Side-chain replacements in a minibinder against RimM

Target, ribosome maturation factor RimM: MRKEDCFYLGKIAKKFSFKGEVLVYLDTDEPEMYEDLESVFVEVNKNLVPFFIENSNLHKADFLRVRFEDVDNEEEADAIMNCEVYLPLKMLPKLTGNKFYFHEVIGFEIEDKRVGVFGKIVSINDTTAQPLFEVLNGEVEMLIPMIDHFIVKIDRENKKVVMDLPEGLVEMYL

Starting minibinder, 63 residues: PRDEFGFGGSNGRPDLTLRESVKAMIEYLRDQVERYKDRDPALAARYRKYYDLYRAYLAYLNQ

In silico complex, binder last:
Amino acid sequence: MRKEDCFYLGKIAKKFSFKGEVLVYLDTDEPEMYEDLESVFVEVNKNLVPFFIENSNLHKADFLRVRFEDVDNEEEADAIMNCEVYLPLKMLPKLTGNKFYFHEVIGFEIEDKRVGVFGKIVSINDTTAQPLFEVLNGEVEMLIPMIDHFIVKIDRENKKVVMDLPEGLVEMYL
Amino acid sequence: PRDEFGFGGSNGRPDLTLRESVKAMIEYLRDQVERYKDRDPALAARYRKYYDLYRAYLAYLNQ
């Protein structure tokens, strides 16, 4: 499984018993959605390795207590401690309307109501206070602020993000 | 997941005006120029180009 086809779920945070159970920190606002997982991918030595779950329970607000198949003692649990945990992207709940996952719109065309289609989204940069669409039009790279009220719609059927941007913003790149 | 955006979303990000967003962009671009000026001068030059563009756009917005 390629890492680009998965999303980060959390991290194996601590041992829970001498019989190999672990606590998995769940980095999500909805930890209850992951109570009944049958398996996860664990990043071991930069590779995603499937680990199958014998049983699991929510443990406090943000942790999943897990017994993995073939993790039966403290030494085997130590071997996966602090490893990151991933799930396939297909397991994410579908978003509708103008809510979207960042990965969902990579490769979409981006359109402005005045200018028309002005490029394709190649990445999203969320390291600032306001996330940015990184847009490519031929050799021209554009950084477009993701301002919620300027997004008109996410057209998933046509793979297009439609915006109503202020005059001058797109034009300054063209 | 944290990589979610949208109206009513739970990612906890502030709702910035266009002007505030442009100012944040300018600061980010300045930092990227400094980060890469010795490591990757071509990339730093590209960030400098965007920095100059966004500063000009901010001046346009202030008219």
């Amino acid at each position: 499984m390629r890492k680009e086809d998965c999303f980060y779920l959390g991290k194996i945070a601590k041992k829970f018993s001498f019989k190999g159970e672990v606590l998995v920190y769940l980095d999500t606002d909805e930890p209850e959605m992951y109570e009944d997982l049958e398996s996860v991918f664990v990043e071991v030595n930069k590779n995603l390795v499937p680990f199958f779950i014998e049983n699991s329970n929510l443990h406090k607000a943000d942790f999943l207590r897990v017994r993995f198949e073939d993790v039966d003692n403290e030494e085997e649990a130590d071997a996966i401690m602090n490893c990151e945990v991933y799930l396939p992207l297909k397991m994410l709940p579908k978003l509708t309307g103008n809510k979207f996952y960042f990965h969902e719109v990579i490769g979409f065309e981006i359109e402005d109501k005045r200018v028309g289609v002005f490029g394709k989204i190649v990445s999203i940069n969320d390291t600032t206070a306001q996330p940015l669409f990184e847009v490519l039009n031929g050799e021209v790279e554009m950084l477009i602020p993701m301002i919620d009220h300027f997004i008109v719609k996410i057209d998933r059927e046509n793979k297009k993000v439609v915006m109503d941007l202020p005059e001058g913003l797109v034009e300054m790149y063209l | 997941p944290r990589d979610e955006f949208g109206f009513g979303g739970s990612n906890g990000r502030p709702d910035l005006t266009l002007r505030e967003s442009v100012k944040a962009m300018i600061e980010y671009l300045r930092d990227q120029v400094e980060r890469y000026k010795d490591r990757d001068p071509a990339l730093a030059a590209r960030y400098r180009k965007y920095y100059d563009l966004y500063r000009a756009y901010l001046a346009y917005l202030n008219q």

The site on RimM includes an acidic loop around Asp29, an aromatic stretch from Phe100 to Phe102, a mixed surface from Pro145 to Phe150, and the segment from Pro166 to Tyr173. The binder has a long N-terminal loop and two helices. All structures and binding effects here are computed, not measured. Each design is compared with the parent sequence, meaning the best one so far.

The first design, R2Q/L18K, changes the binder's loop and first helix. Neither old residue has assignable contacts, because the starting binder cannot be placed reliably on RimM. The pair is predicted to be damaging. Placement remains uncertain, so there is no structural explanation.

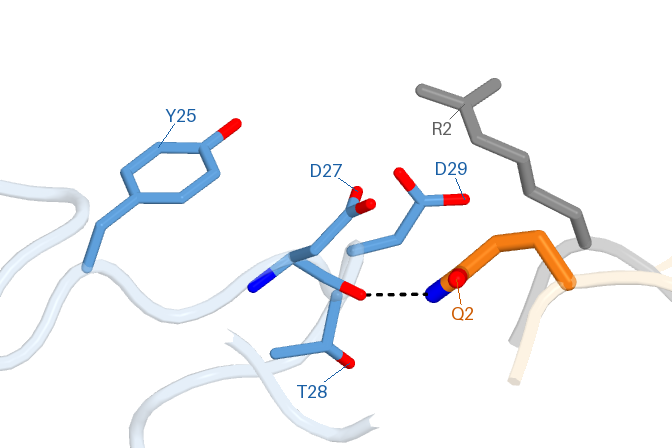
R2Q near target Tyr25, Asp27 and Asp29, with the old side chain gray, the new one orange and target residues blue. These views use one predicted model apiece and draw its polar contacts as dashes; some don't hold up in repeat predictions, and the text doesn't count them.

L18K/R46H changes one residue in each helix, again with no known partners. The prediction is that it is damaging, and no reliable pose emerges. Both designs so far put a charge in place of binder Leu18, a possible cause that neither isolates.

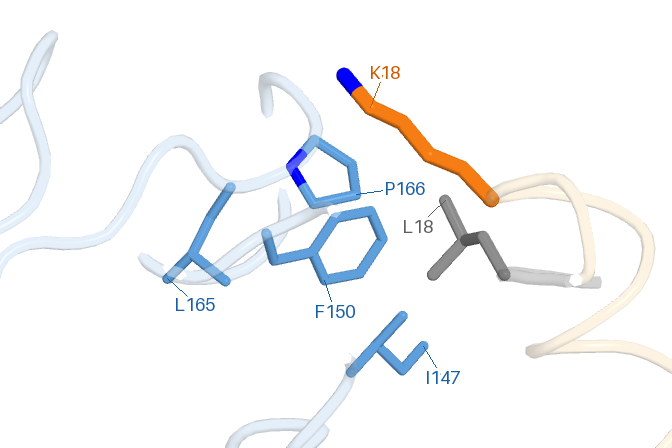
L18K near target Ile147, Phe150 and Pro166.

E4I/S10D removes one loop acid and adds another, at positions whose contacts are unresolved. It is predicted to be tolerated. The binding mode is still unclear, and like any design that merely ties, it is not carried forward.

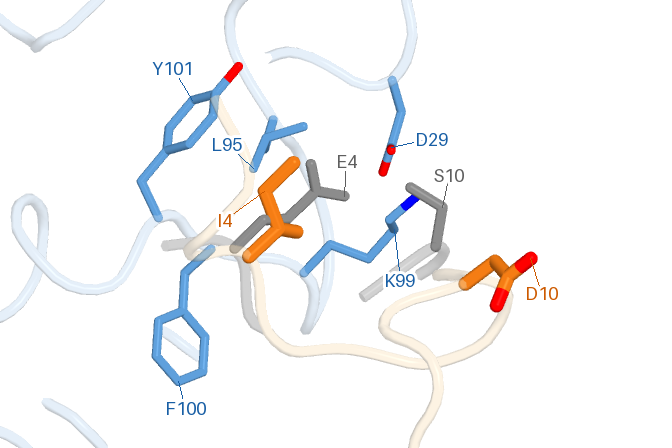
E4I/S10D with target Asp29, Lys99, Phe100 and Tyr101.

R2E/E4F reverses one charge and trades another for a ring, also without old contacts to compare. The computed effect is neutral. Binder Glu2 now lies against target Phe7, Leu89, Leu92 and Tyr101, and binder Phe4 meets that same tyrosine, but these contacts bring no evident gain.

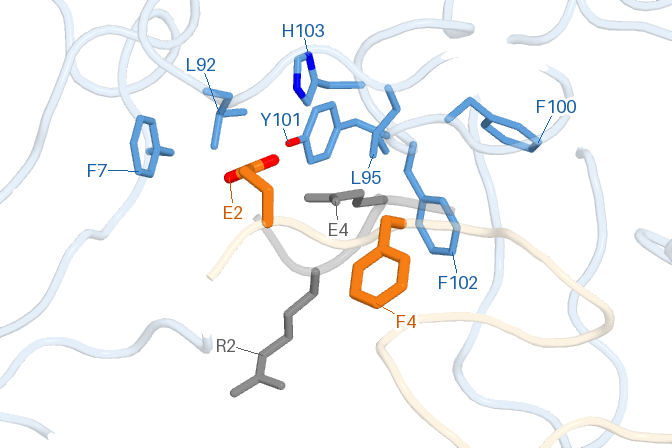
R2E/E4F near target Phe7, Leu92 and Tyr101, with the old binder overlaid on the new pose.

P1W puts a large aromatic in place of the binder's first residue, which has no defined partner. This is predicted to be tolerated, with a placement too uncertain to interpret.

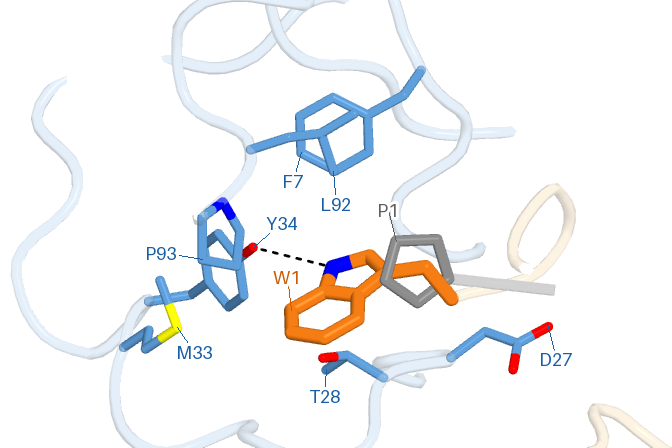
P1W near target Phe7, Tyr34 and Leu92.

E4W/P14Q alters two loop residues of the same unplaced parent sequence. Predicted binding is about unchanged. Binder Trp4 hydrogen-bonds to target Asp29 and rests on Tyr101, while binder Gln14 finds no lasting partner.

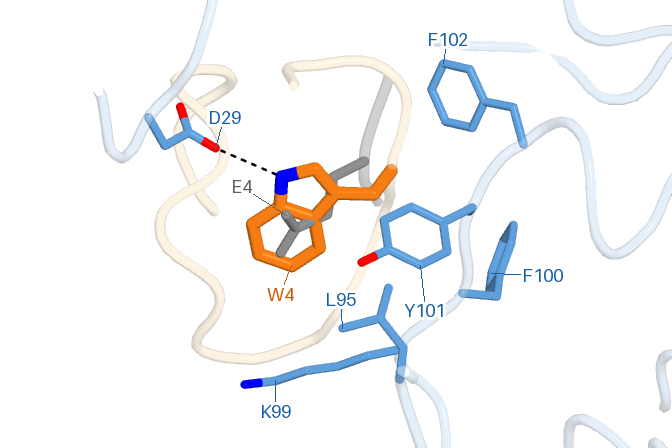
E4W with target Asp29, Phe100 and Tyr101.

F5L/F7P replaces two loop phenylalanines whose contacts are unknown. The pair is predicted to be advantageous and enters the parent sequence. Binder Leu5 sits against target Tyr101, and binder Pro7 against target Phe100, Met146 and Asp148. Proline restricts the backbone and may help this glycine-rich loop settle, although either replacement could be responsible.

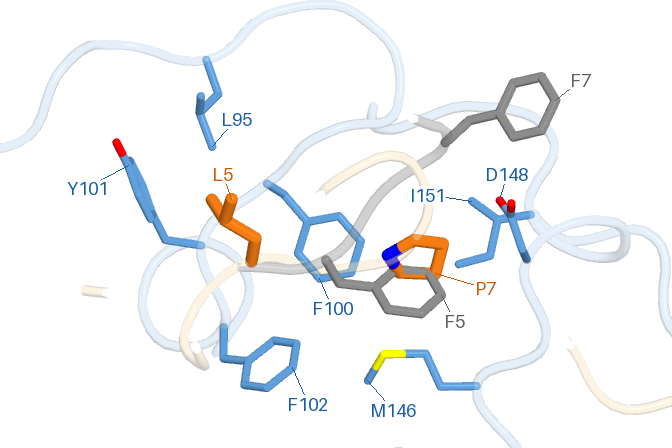
F5L/F7P with target Phe100, Tyr101, Met146 and Asp148.

L53Y changes a second-helix leucine that touches target Met172 and Tyr173. It is predicted to be strongly advantageous and is carried forward. Binder Tyr53 hydrogen-bonds to the target backbone at Pro166, Glu167 and Leu169 and lies against Gly168, Leu169 and Met172. The pose shifts too: binder Leu18 moves from target Pro166 to Ile147 and His149, and binder Asp15 is no longer near the like-charged target Asp148. Tyrosine probably suits this spot because its ring covers nonpolar surface while its hydroxyl reaches backbone groups that a leucine side chain cannot bond to.

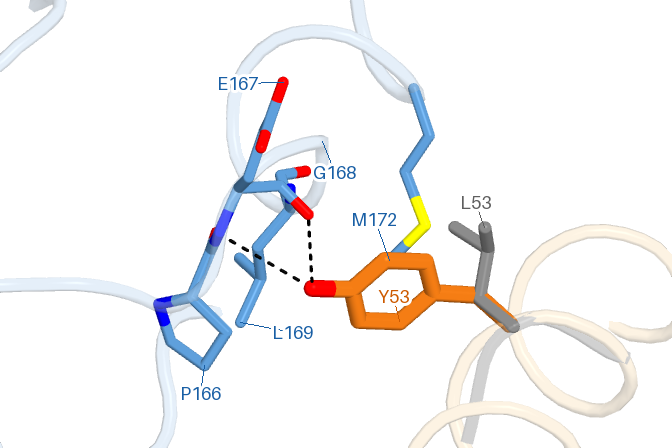
L53Y with target Pro166 to Leu169 and Met172, the old binder overlaid on the new pose.

In G6L/Y50V, binder Gly6 starts with a backbone hydrogen bond to target Phe100, and binder Tyr50, in the second helix, with contacts to target Met172 and Tyr173. The combination is predicted to be damaging. Leu6 touches target Lys99 but lacks the backbone bond, and Val50 keeps only target Tyr173. Binder Lys49 also loses its hydrogen bond to the backbone of target Met172. The loop may need glycine's flexibility, or valine may be too short and too poor a helix former.

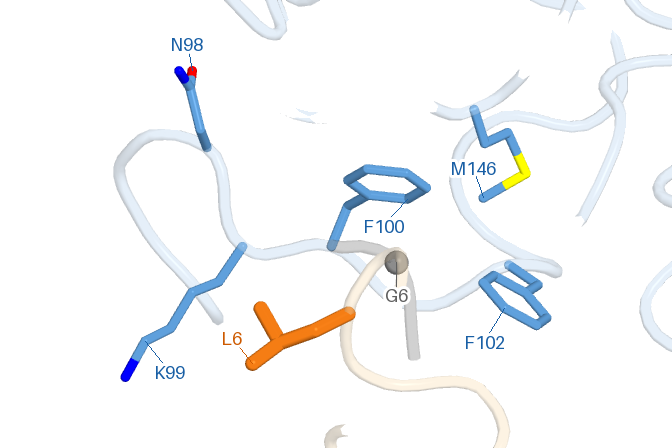
G6L near target Lys99, Phe100 and Phe102.

L18I/Y53F alters binder Leu18, which rests on target Ile147, His149 and Phe150, and removes the hydroxyl from binder Tyr53, which bonds to the target backbone. The predicted effect is severely damaging. Phe53 touches target Leu169, Met172 and Tyr173 without any of those hydrogen bonds, Ile18 meets target Phe150 and Pro166, and binder Asp15 is back near target Asp148. The missing hydroxyl is a likely cause, though the branched isoleucine may share the blame.

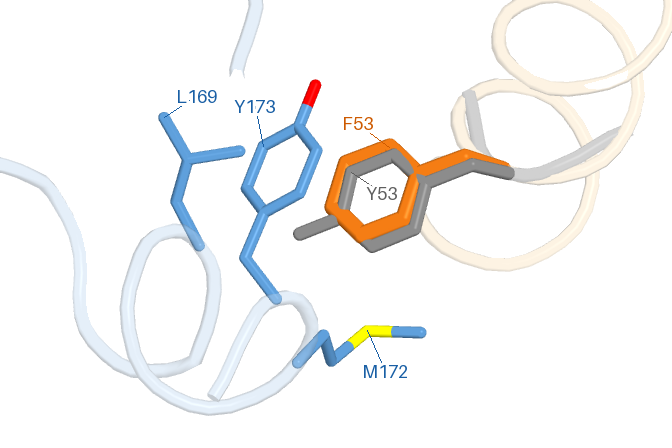
Y53F with target Leu169, Met172 and Tyr173, the old binder superposed on the new pose.

E4D shortens binder Glu4, which lies against target Phe102 and pairs with it backbone to backbone. The replacement is predicted to be tolerated. Asp4 keeps both interactions, though its charge comes close to target Asp126. A main-chain bond presumably cares little about the length of the acid attached to it.

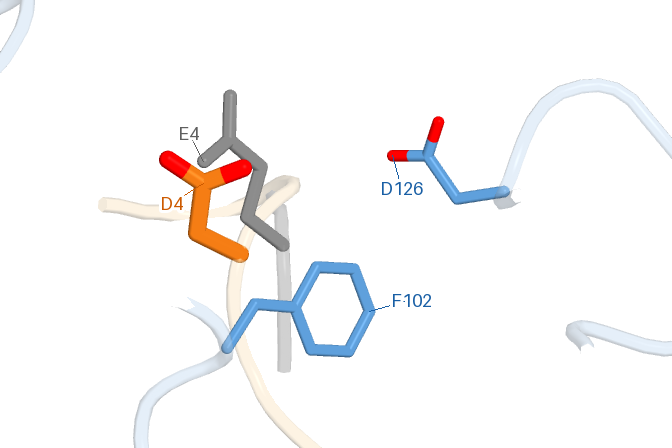
E4D with target Phe102 and Asp126.

E4W/D15Q replaces that same Glu4 beside target Phe102, along with binder Asp15, a loop residue with no persistent contact. This design is predicted to be advantageous and becomes the parent sequence. Trp4 pairs its backbone with target Phe100, nestles against Phe100, Pro131, Met146 and Asp148, and hydrogen-bonds to Asp148, which binder Gln15 only grazes. The loop rearranges: binder Pro1 gains hydrogen bonds to target Thr28 and Asp29, while binder Leu5 leaves target Tyr101 and binder Gly6 and Pro7 let go of target Phe100.

An indole offers both a broad nonpolar face and a hydrogen-bond donor, which plausibly fits this patch, but removing the charge at position 15 may also help. E4W brought no predicted gain alongside P14Q in the starting sequence, so any benefit seems to depend on the rest of the binder.

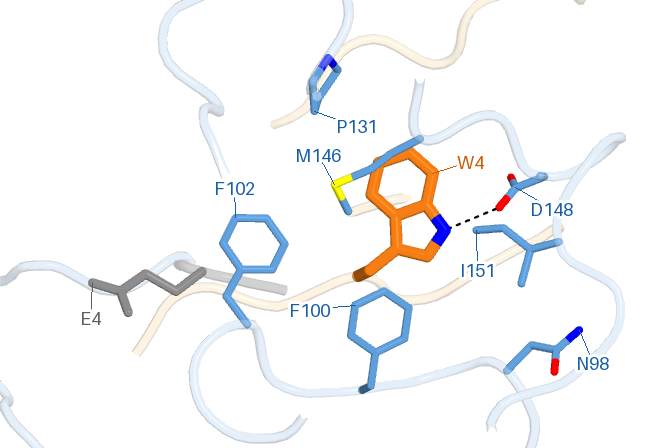
E4W with target Phe100, Pro131, Met146 and Asp148, the old binder overlaid on the new pose.

Y50L/Y53T replaces two binder tyrosines, Tyr50 on target Met172 and Tyr173, and Tyr53 on the target backbone around Glu167. It is predicted to be heavily damaging. Leu50 touches target Leu143 and Tyr173, while Thr53 touches target Met172 and Tyr173 and makes none of the backbone bonds. Binder Leu18 also loses target Ile147 and His149. Threonine has a hydroxyl but probably lacks the reach, which fits the other results at position 53, although Y50L may contribute.

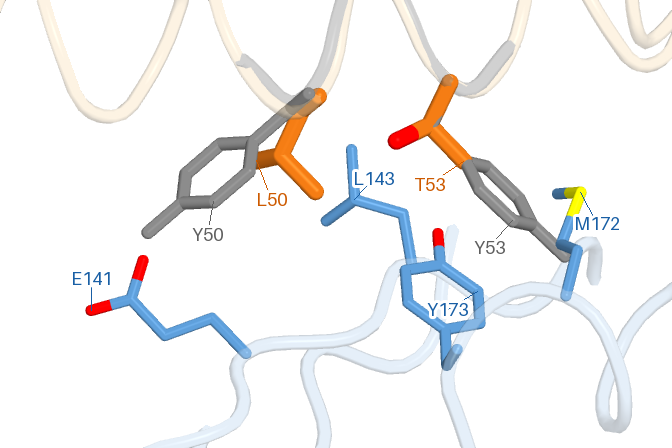
Y50L/Y53T with target Leu143, Met172 and Tyr173, the old binder superposed on the new pose.

W4A/Y50H takes the indole away from target Phe100, Pro131, Met146 and Asp148, and changes the ring facing target Met172 and Tyr173. The modelled outcome is damaging. In a shifted pose, Ala4 only brushes target Phe100 to Phe102, and binder Pro1 loses its bonds to target Thr28 and Asp29. His50 contacts target Glu141 to Leu143 and hydrogen-bonds to Tyr173, but apparently this does not compensate for a less well anchored loop.

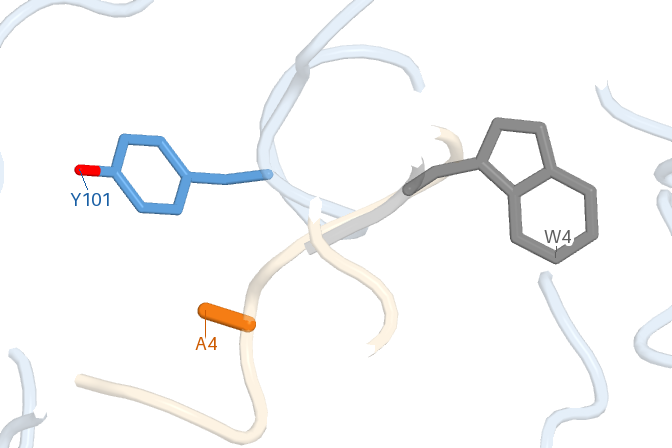
W4A beside target Tyr101, with the old binder overlaid on the new pose.

D3N/P7R changes binder Asp3, which touches target Tyr101 and bonds through its backbone to Asp29 while close to the negative charges of Asp29 and Glu30, and binder Pro7, which touches target Asp148. The pair is predicted to be tolerated. Asn3 keeps the bond without the repulsion, and Arg7 stays on target Asp148, adding a hydrogen bond from its own backbone. These contacts look helpful and do not explain the lack of gain.

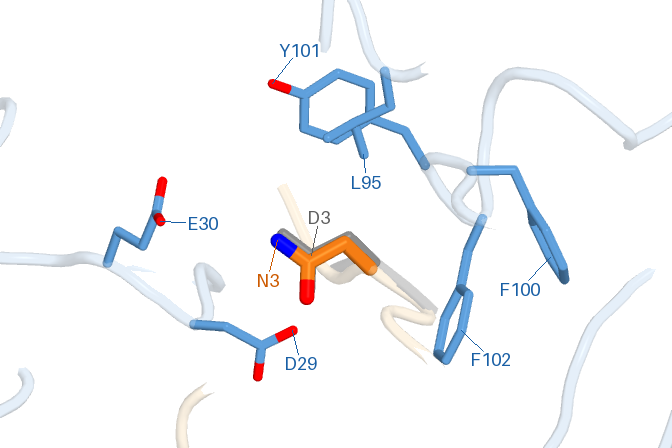
D3N with target Asp29, Glu30 and Tyr101.

Y50H alone replaces the binder tyrosine lying on target Met172 and Tyr173. Predicted binding stays about level, and the parent sequence is retained. His50 keeps both partners, so a smaller ring seems sufficient. This points to W4A as the likely source of damage in W4A/Y50H.

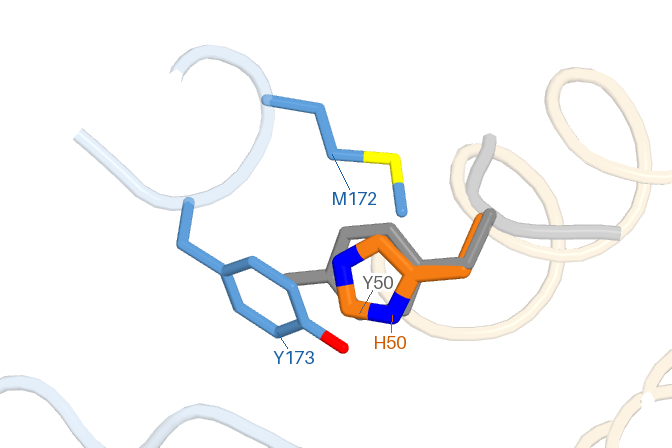
Y50H with target Met172 and Tyr173.

The best design overall carries E4W/F5L/F7P/D15Q/L53Y. It has a confidently modelled interface and is predicted to bind far better than the start.

Its sequence: PRDWLGPGGSNGRPQLTLRESVKAMIEYLRDQVERYKDRDPALAARYRKYYDYYRAYLAYLNQ

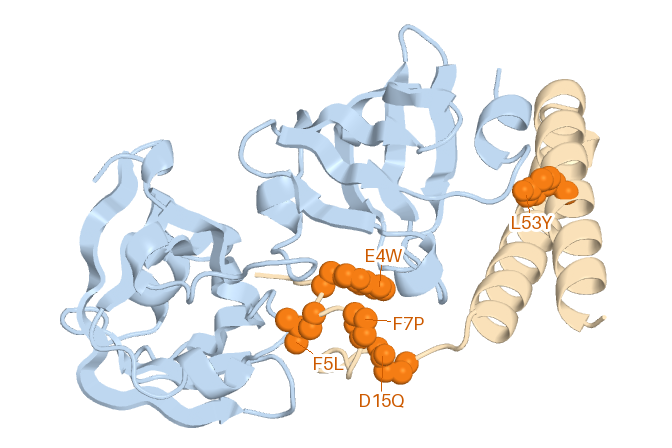
The whole final complex, with the target pale blue, the binder pale orange and side chains that differ from the start as orange spheres.

What the predictions favor most is tyrosine at binder position 53, long enough to lie on target Leu169 and Met172 while hydrogen-bonding to the nearby backbone. Leucine there fares far worse, as do the paired designs containing phenylalanine or threonine. Next door, binder position 50 accepts tyrosine or histidine against target Met172 and Tyr173. In the first helix, the predictions favor keeping Leu18 against target Ile147, His149 and Phe150, since every design that changes it does worse, though always with a second replacement present.

In the loop, they favor tryptophan at binder position 4, against target Phe100, Pro131 and Met146, together with a neutral Gln15 and with Leu5, Pro7 and Tyr53 already in place. Binder Arg2 and Arg13 complement the target's acids in the final model, the former forming salt bridges with Asp27 and Asp29 and the latter with Asp29 and Asp126, although neither is tested alone. Binder positions 3 and 7 show some latitude. The predictions argue against shrinking Trp4 to alanine, combining G6L with Y50V, and above all giving up the hydrogen bonds of Tyr53.